# Designing a minibinder around the tryptophan of a TlpA reductase

A tryptophan sits just ahead of a cysteine and a pair of prolines in our target, a TlpA family protein disulfide reductase from Burkholderiales. A helical minibinder of 64 residues is modelled against this patch. Every structure and binding outcome here is a computer prediction, with no assay behind it.

Target: MGAAWAWWRLQPHAAEAAHQGGGVFFDLAFETPAGEVLAAADFRGQPLLLNFWATWCPPCIAELPLLNAFFAEQRARGWQVLGLAVDQTPAVRRFLERSPVDFPIGMAGLKGTDLSRSLGNLAGGLPFTVVFSADGRVVHRKMGQIKPEDLRDWVAKPG

Starting binder: SDEEEFYKALEEMEENGDDIYEIYEYAQKALQKALDKEDYEKAEKLMNVMGKFFEEYYEKNYDQ

In silico complex, binder last:
Amino acid sequence: MGAAWAWWRLQPHAAEAAHQGGGVFFDLAFETPAGEVLAAADFRGQPLLLNFWATWCPPCIAELPLLNAFFAEQRARGWQVLGLAVDQTPAVRRFLERSPVDFPIGMAGLKGTDLSRSLGNLAGGLPFTVVFSADGRVVHRKMGQIKPEDLRDWVAKPG
Amino acid sequence: SDEEEFYKALEEMEENGDDIYEIYEYAQKALQKALDKEDYEKAEKLMNVMGKFFEEYYEKNYDQ
Repeated sequence: MGAAWAWWRLQPHAAEAAHQGGGVFFDLAFETPAGEVLAAADFRGQPLLLNFWATWCPPCIAELPLLNAFFAEQRARGWQVLGLAVDQTPAVRRFLERSPVDFPIGMAGLKGTDLSRSLGNLAGGLPFTVVFSADGRVVHRKMGQIKPEDLRDWVAKPG
Repeated sequence: SDEEEFYKALEEMEENGDDIYEIYEYAQKALQKALDKEDYEKAEKLMNVMGKFFEEYYEKNYDQ
């Protein structure tokens, strides 16, 4: 029973469905750095910017202020931001104590690399960003560091 | 150990004047090789070394 459920997550059909529809993502749950449950289903119904990052990823850290400003500016229009850390909980807790963000953070750990690939991160690197429309479709992807023009474009084309 | 060798490679890059993004690109390639081989034990060890190195890098270069 244990290994079989992990195997189905790597099936081409699951990756293709997540790449095109994103529906499998919203069935997942994560833990916050504090150990609380963070259900992806709670992000249904409004646009979501999903950012894969890590404390060991310099370009990820460099873009966090831009993402935090985006969240502050766009939350009243319904935009959500979720950071998924491909990292270990103690490192993320130490980092966030010194450099907090206002948007939610979930712990993805090593499985976060597999999840990012299932969402279309075929190169496998960080940072990686996915934008879901309000109805849960993947409408944009960005491999590499986000620029302000990316965010402007995504707000203009929310799907 | 492989972990010690990996850490030393990153230290050598820093000592040779490579910037932090060049060091990251090297480290990320090594991590991606382990993941491509589904060697998750090695991938976790490399990630731990990267975490230690970059946390120390930031403490040395940005905490004064």

The binder's helices 2 and 3 flank the target's tryptophan, W56, and its neighbor P58. To one side lie the target's L110, T113 and R117, and to the other its I61, R94 and R98. Replacements are always in the binder, and each mutant is compared with the working design, the best one up to that point.

## Helix 3 and the target's W56, I61 and L110

The binder's M50 rests against the target's W56. What does M to F at position 50 do to predicted affinity?

Result: Nothing meaningful. The phenylalanine also meets W56, and the binder's Q32 and A43 gain contacts with the target's R117 and L110. One greasy side chain seems to stand in for another here. M50 stays.

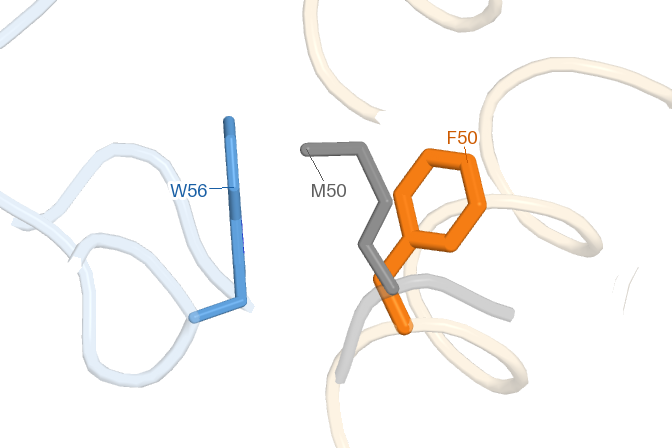
M to F at position 50 beside the target's W56, with the old side chain gray, the new one orange and target residues blue. Only one of the repeated predictions is pictured each time, with dashes for its possible hydrogen bonds; the discussion ignores those that don't recur across predictions.

The binder's Y58 leans on the target's I61, while A34 and V49 have no steady contact. How does predicted affinity change with A to L at position 34, V to Q at position 49 and Y to R at position 58?

Result: It rises sharply, and this becomes the working design. R58 keeps I61, reaches the target's F95 and hydrogen-bonds to the backbone of T55. Arginine suits such a spot, with a greasy stem and a polar tip. L34 and Q49 stay off the target but could affect the fold, so no single replacement can take the credit.

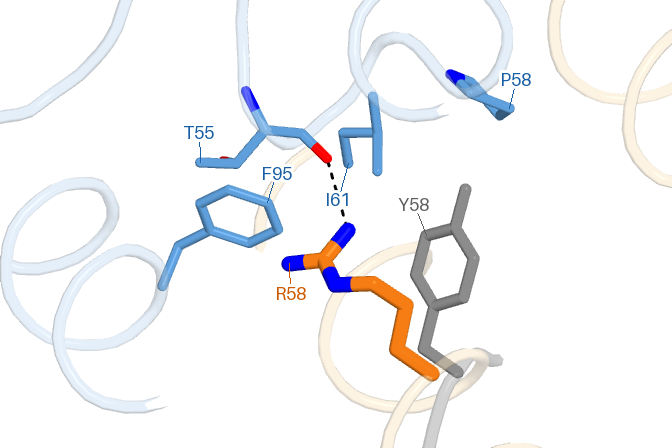
Y to R at position 58, with the target's T55, P58, I61 and F95.

In this new background, M50 still touches W56. Does M to F at position 50 do anything to binding now?

Result: Yes, it greatly weakens predicted binding. F50 meets the target's W56 and P58, but the binder loses R58's hydrogen bond, L35's contact with L110 and M47's with D87. A rigid ring that was tolerated earlier may disturb the way this version sits. M50 is kept.

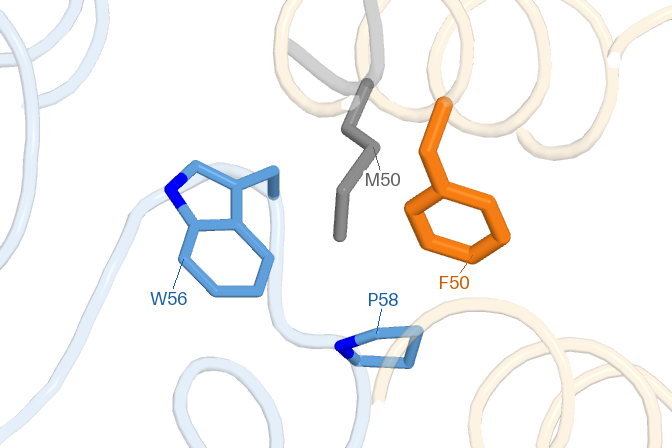
M to F at position 50, with the target's W56 and P58.

The binder's Y40 lies against the target's L110. Would Y to L at position 40 tighten or loosen the modelled grip?

Result: Neither, likely. Leucine makes the same contact, which suggests the ring and hydroxyl are dispensable. The working design is unchanged.

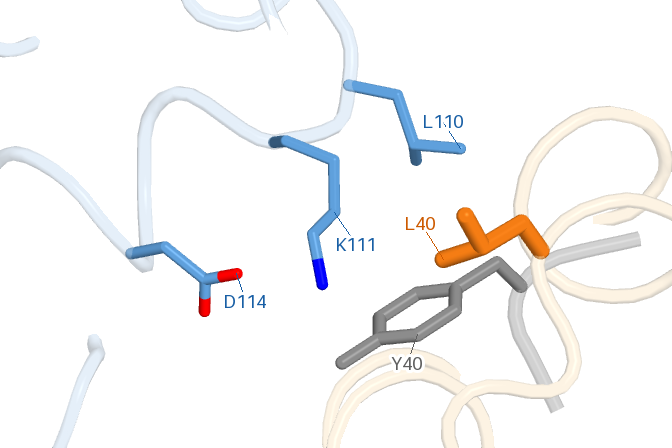
Y to L at position 40, near the target's L110, K111 and D114.

R58 bonds to the target's T55 backbone and touches I61 and F95. What does R to F at position 58 do to predicted affinity?

Result: It lowers it, so R58 stays. Phenylalanine contacts the target's P58 and I61, but gives up F95 and cannot make the hydrogen bond. A wholly nonpolar side chain may suit this spot less well.

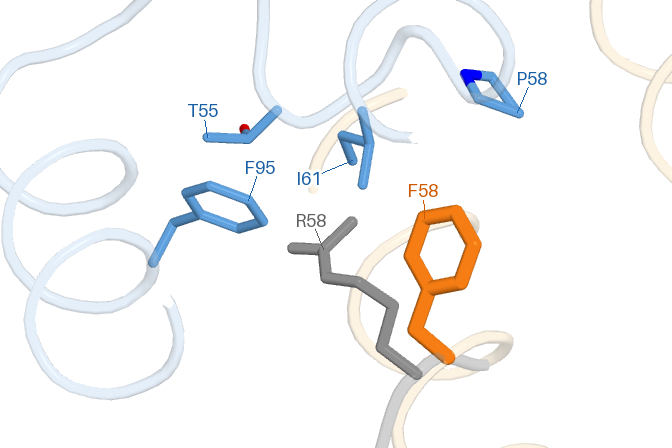
R to F at position 58, with the target's T55, P58, I61 and F95.

## Around the target's Q88 and G124

The binder's E44 hydrogen-bonds to the target's Q88. How does predicted affinity respond to E to S at position 44?

Result: It falls, and E44 is retained. Serine still bonds to Q88, but the binder's M47 loses touch with D87 and Q88, even as E55 gains a salt bridge to R98. The cost may lie in that shift of M47.

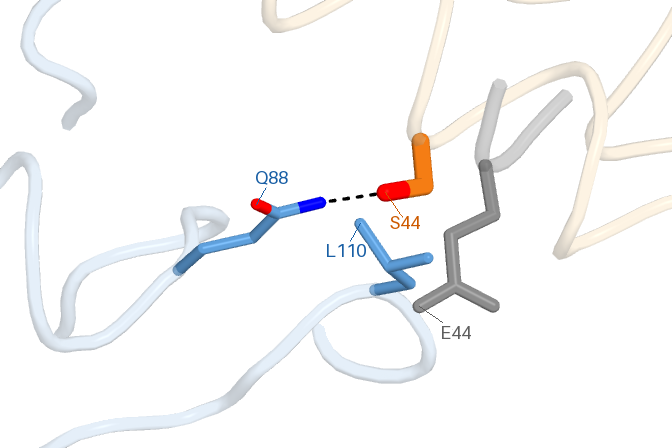
E to S at position 44, with the target's Q88 and L110.

The binder's Q32 only grazes the target's R117 and G124. Does Q to L at position 32 do anything to binding?

Result: Yes, it strengthens predicted binding, and L32 joins the working design. Leucine settles against G124, and the binder's Q28 meets G125 and regains a hydrogen bond to the L126 backbone, though Y40 leaves L110. Glycines leave their backbone exposed, and leucine plausibly covers that surface better than glutamine.

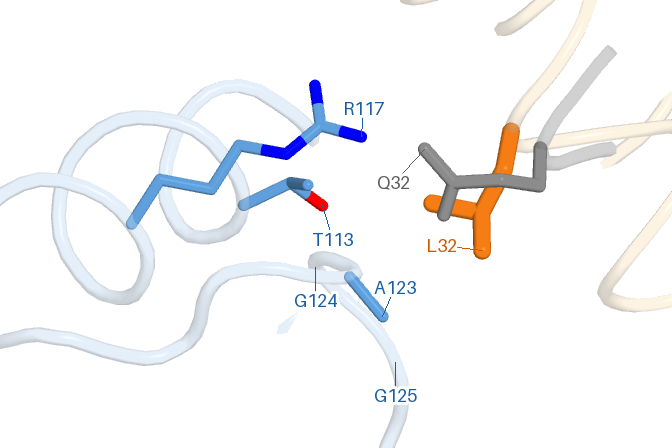
Q to L at position 32, with the target's R117, G124 and G125 among the residues drawn.

## The binder's loop and the target's prolines

D18, in a binder loop, has no lasting contact with the target. Would D to Y at position 18 tighten or loosen the modelled grip?

Result: Neither, likely. Tyrosine finds no partner either, and the binder's D63 loses its salt bridge to the target's R98 at no evident cost. D18 stays.

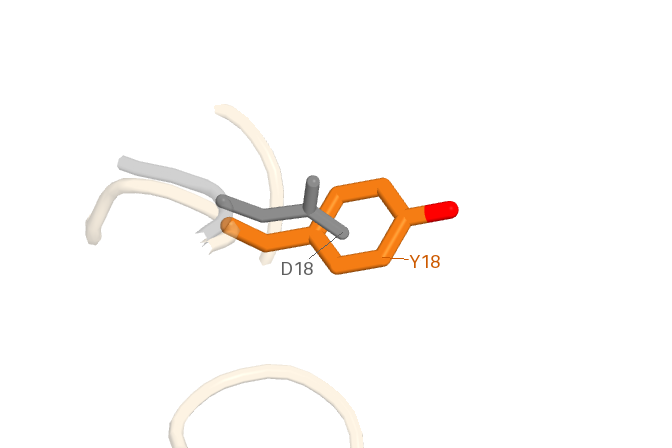
D to Y at position 18, with no target residue close enough to draw.

The binder's I20 touches the target's P58, Y21 covers P58 and P59, and F54 spans W56 and P58. What do I to T at position 20, Y to R at position 21 and F to L at position 54 do to predicted affinity?

Result: They lower it steeply and are dropped. T20 just brushes P58 and R21 just brushes Q145. L54 keeps phenylalanine's partners, but R58 loses T55 and I61. Stripping nonpolar cover from the prolines is a likely cause, though the replacements cannot be judged separately.

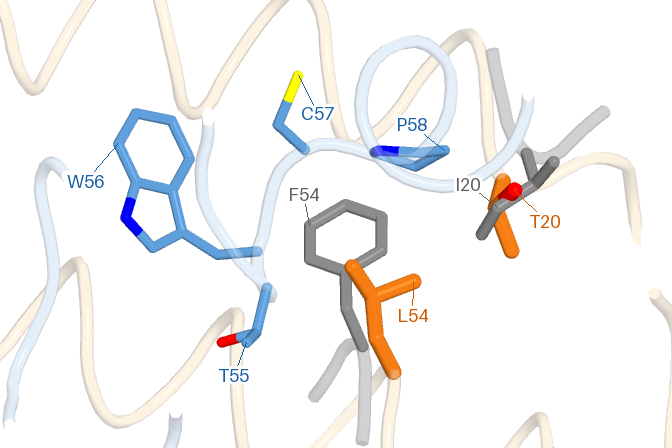
F to L at position 54 and I to T at position 20, with the target's T55, W56, C57 and P58.

L32 sits on the target's G124, F54 on W56 and P58, and E59 skims R98. How does predicted affinity change with L to V at position 32, F to L at position 54 and E to M at position 59?

Result: It falls a long way, and none is kept. V32 only skims the glycine loop, M59 has no steady partner, and L54 again meets W56 and P58. The binder's E55 also loses its salt bridge to R94. Both mutants carrying L54 fare badly, which casts suspicion on it without isolating it.

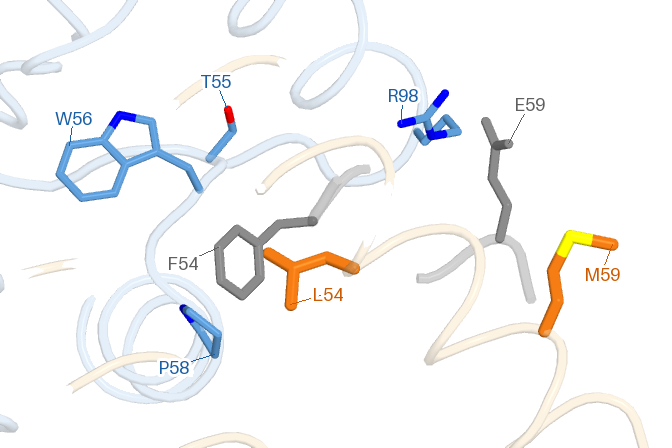
F to L at position 54 and E to M at position 59, with the target's T55, W56, P58 and R98.

Y21 covers the prolines, M50 touches W56, and E55 pairs with the target's R94. Do Y to H at position 21, M to Y at position 50 and E to Q at position 55 do anything to binding?

Result: Yes, predicted binding is far weaker, and all are discarded. The model cannot place this mutant reliably, so there are no contacts to interpret. A ring at 50 and the lost charge at 55 are only possible causes.

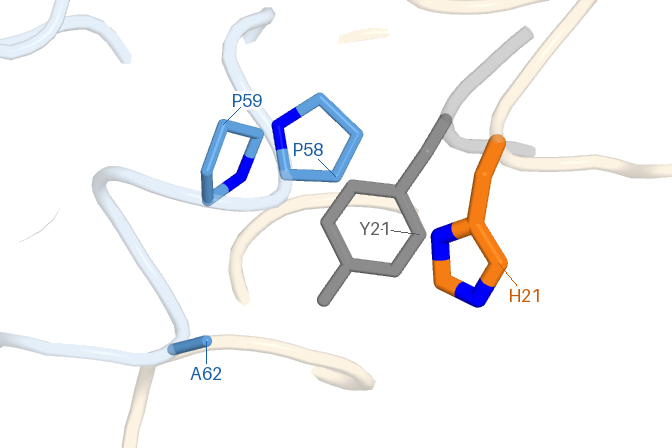
Y to H at position 21, laid onto the earlier design's pose, with the target's P58, P59 and A62.

With Y21 still across the target's P58 and P59, would Y to L at position 21 alone tighten or loosen the modelled grip?

Result: Neither, likely. Leucine holds only P59, and that nonpolar contact appears to suffice. Y21 stays.

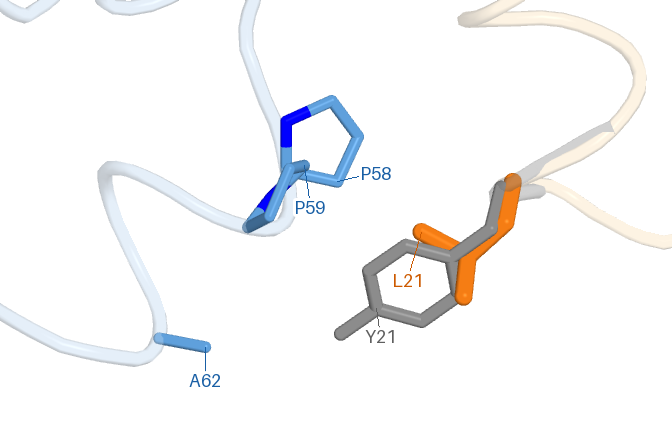
Y to L at position 21, with the target's P58, P59 and A62.

## From the target's L110 to W56

The binder's small A43 sits against the target's L110. What does A to L at position 43 do to predicted affinity?

Result: It lowers it greatly. L43 touches L110, but the binder's L35 no longer does. The larger side chain probably crowds a snug spot, and alanine stays.

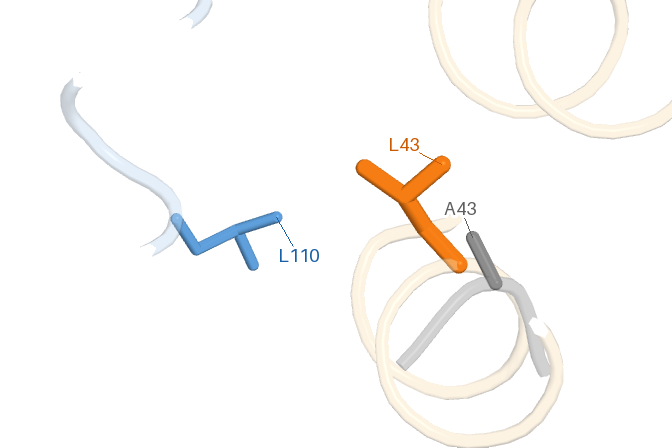
A to L at position 43, beside the target's L110.

The binder's Q28 touches the target's G125 and bonds to the L126 backbone. How does predicted affinity respond to Q to V at position 28?

Result: It holds steady. Valine gives up both and merely grazes W56, so the hydrogen bond seems to add little overall. Q28 remains.

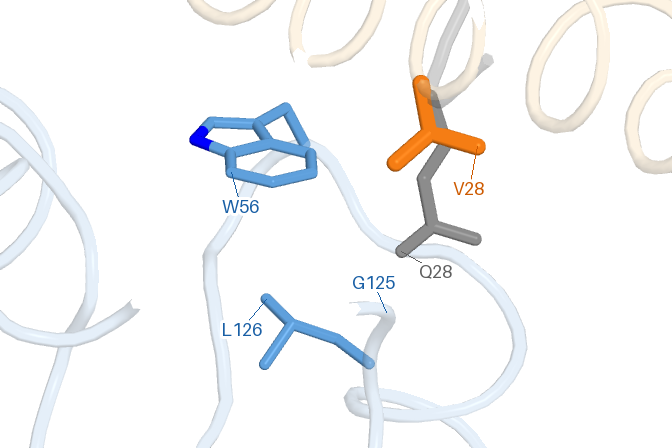
Q to V at position 28, with the target's W56, G125 and L126.

L35 touches the target's L110 and T113, N48 touches Q88, and R58 reaches T55, I61 and F95. Do L to I at position 35, N to G at position 48 and R to Y at position 58 do anything to binding?

Result: Not really; the prediction is neutral and none is adopted. I35 keeps leucine's partners, G48 hardly reaches Q88, and Y58 holds only I61. New contacts elsewhere, including a bond from the binder's E44 backbone to Q88, may compensate. Arginine at 58 is thus not indispensable in this combination.

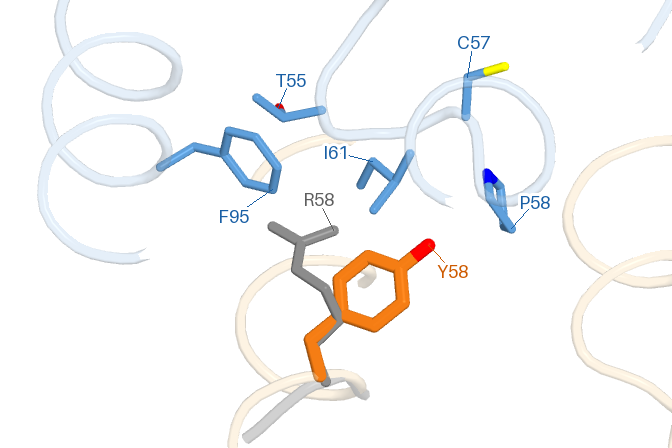
R to Y at position 58, with the target's T55, C57, P58, I61 and F95.

E44 now only brushes the target's Q88 and L110. Would E to S at position 44 tighten or loosen the modelled grip in this background?

Result: Neither, likely. Serine bonds to Q88, and this time M47 keeps its contacts and adds the target's V86. That fits the idea that the earlier cost came through M47. E44 stays.

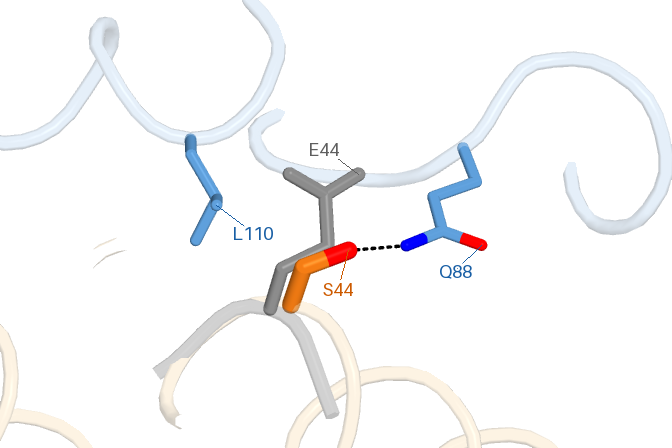
E to S at position 44, with the target's Q88 and L110.

F54 spans the target's W56 and P58. What does F to D at position 54 do to predicted affinity?

Result: It lowers it sharply, so F54 stays. Aspartate makes only glancing contact with T55, P58 and I61, and L35 comes away from L110 and T113. A short, charged side chain is probably a poor match for these nonpolar rings.

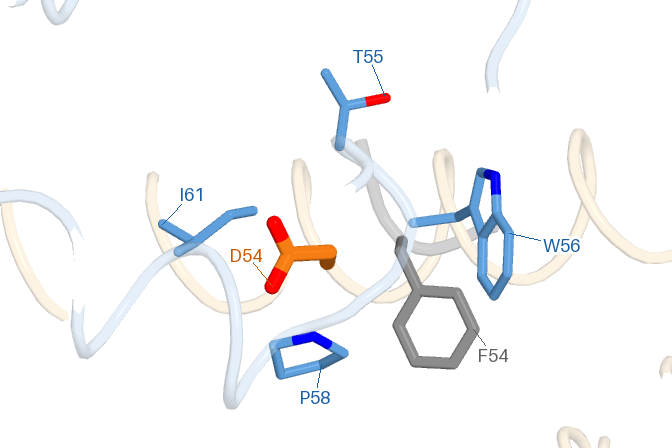
F to D at position 54, with the target's T55, W56, P58 and I61.

## What this target wants

The best design carries L32, L34, Q49 and R58. It is predicted to bind far better than the starting binder, with a confidently modelled interface.

Final binder: SDEEEFYKALEEMEENGDDIYEIYEYAQKALLKLLDKEDYEKAEKLMNQMGKFFEEYREKNYDQ

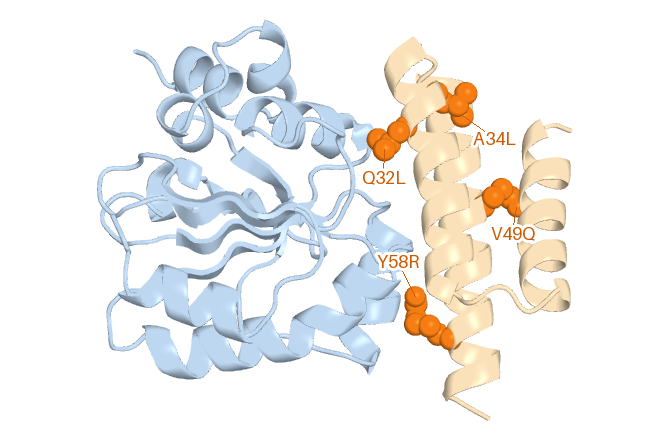
The final complex, with the target pale blue, the binder pale orange and side chains that differ from the start as orange spheres.

The predictions favor nonpolar cover over the target's W56, P58 and P59, supplied by binder positions 20, 21, 24, 31, 47, 50 and 54. Phenylalanine is favored at 54 and flexible methionine at 50, while 21 accepts tyrosine or leucine. Positions 24, 31 and 47 are never varied, so their role rests on contacts alone.

Around that core, the predictions favor leucine at 32 against the target's G124, an aliphatic side chain at 35, and little alanine at 43 against L110. Arginine does better than phenylalanine at 58, though tyrosine passes in one combination. The binder's acidic D36, E55 and D63 pair with the target's R117, R94 and R98, but are not tested individually. Positions 18, 28 and 40 tolerate the replacements tried.

The predictions argue against charge at 54, bulk at 43 and, in the improved binder, a ring at 50. As positions 44 and 50 show, a replacement that is neutral in one background can be costly in another.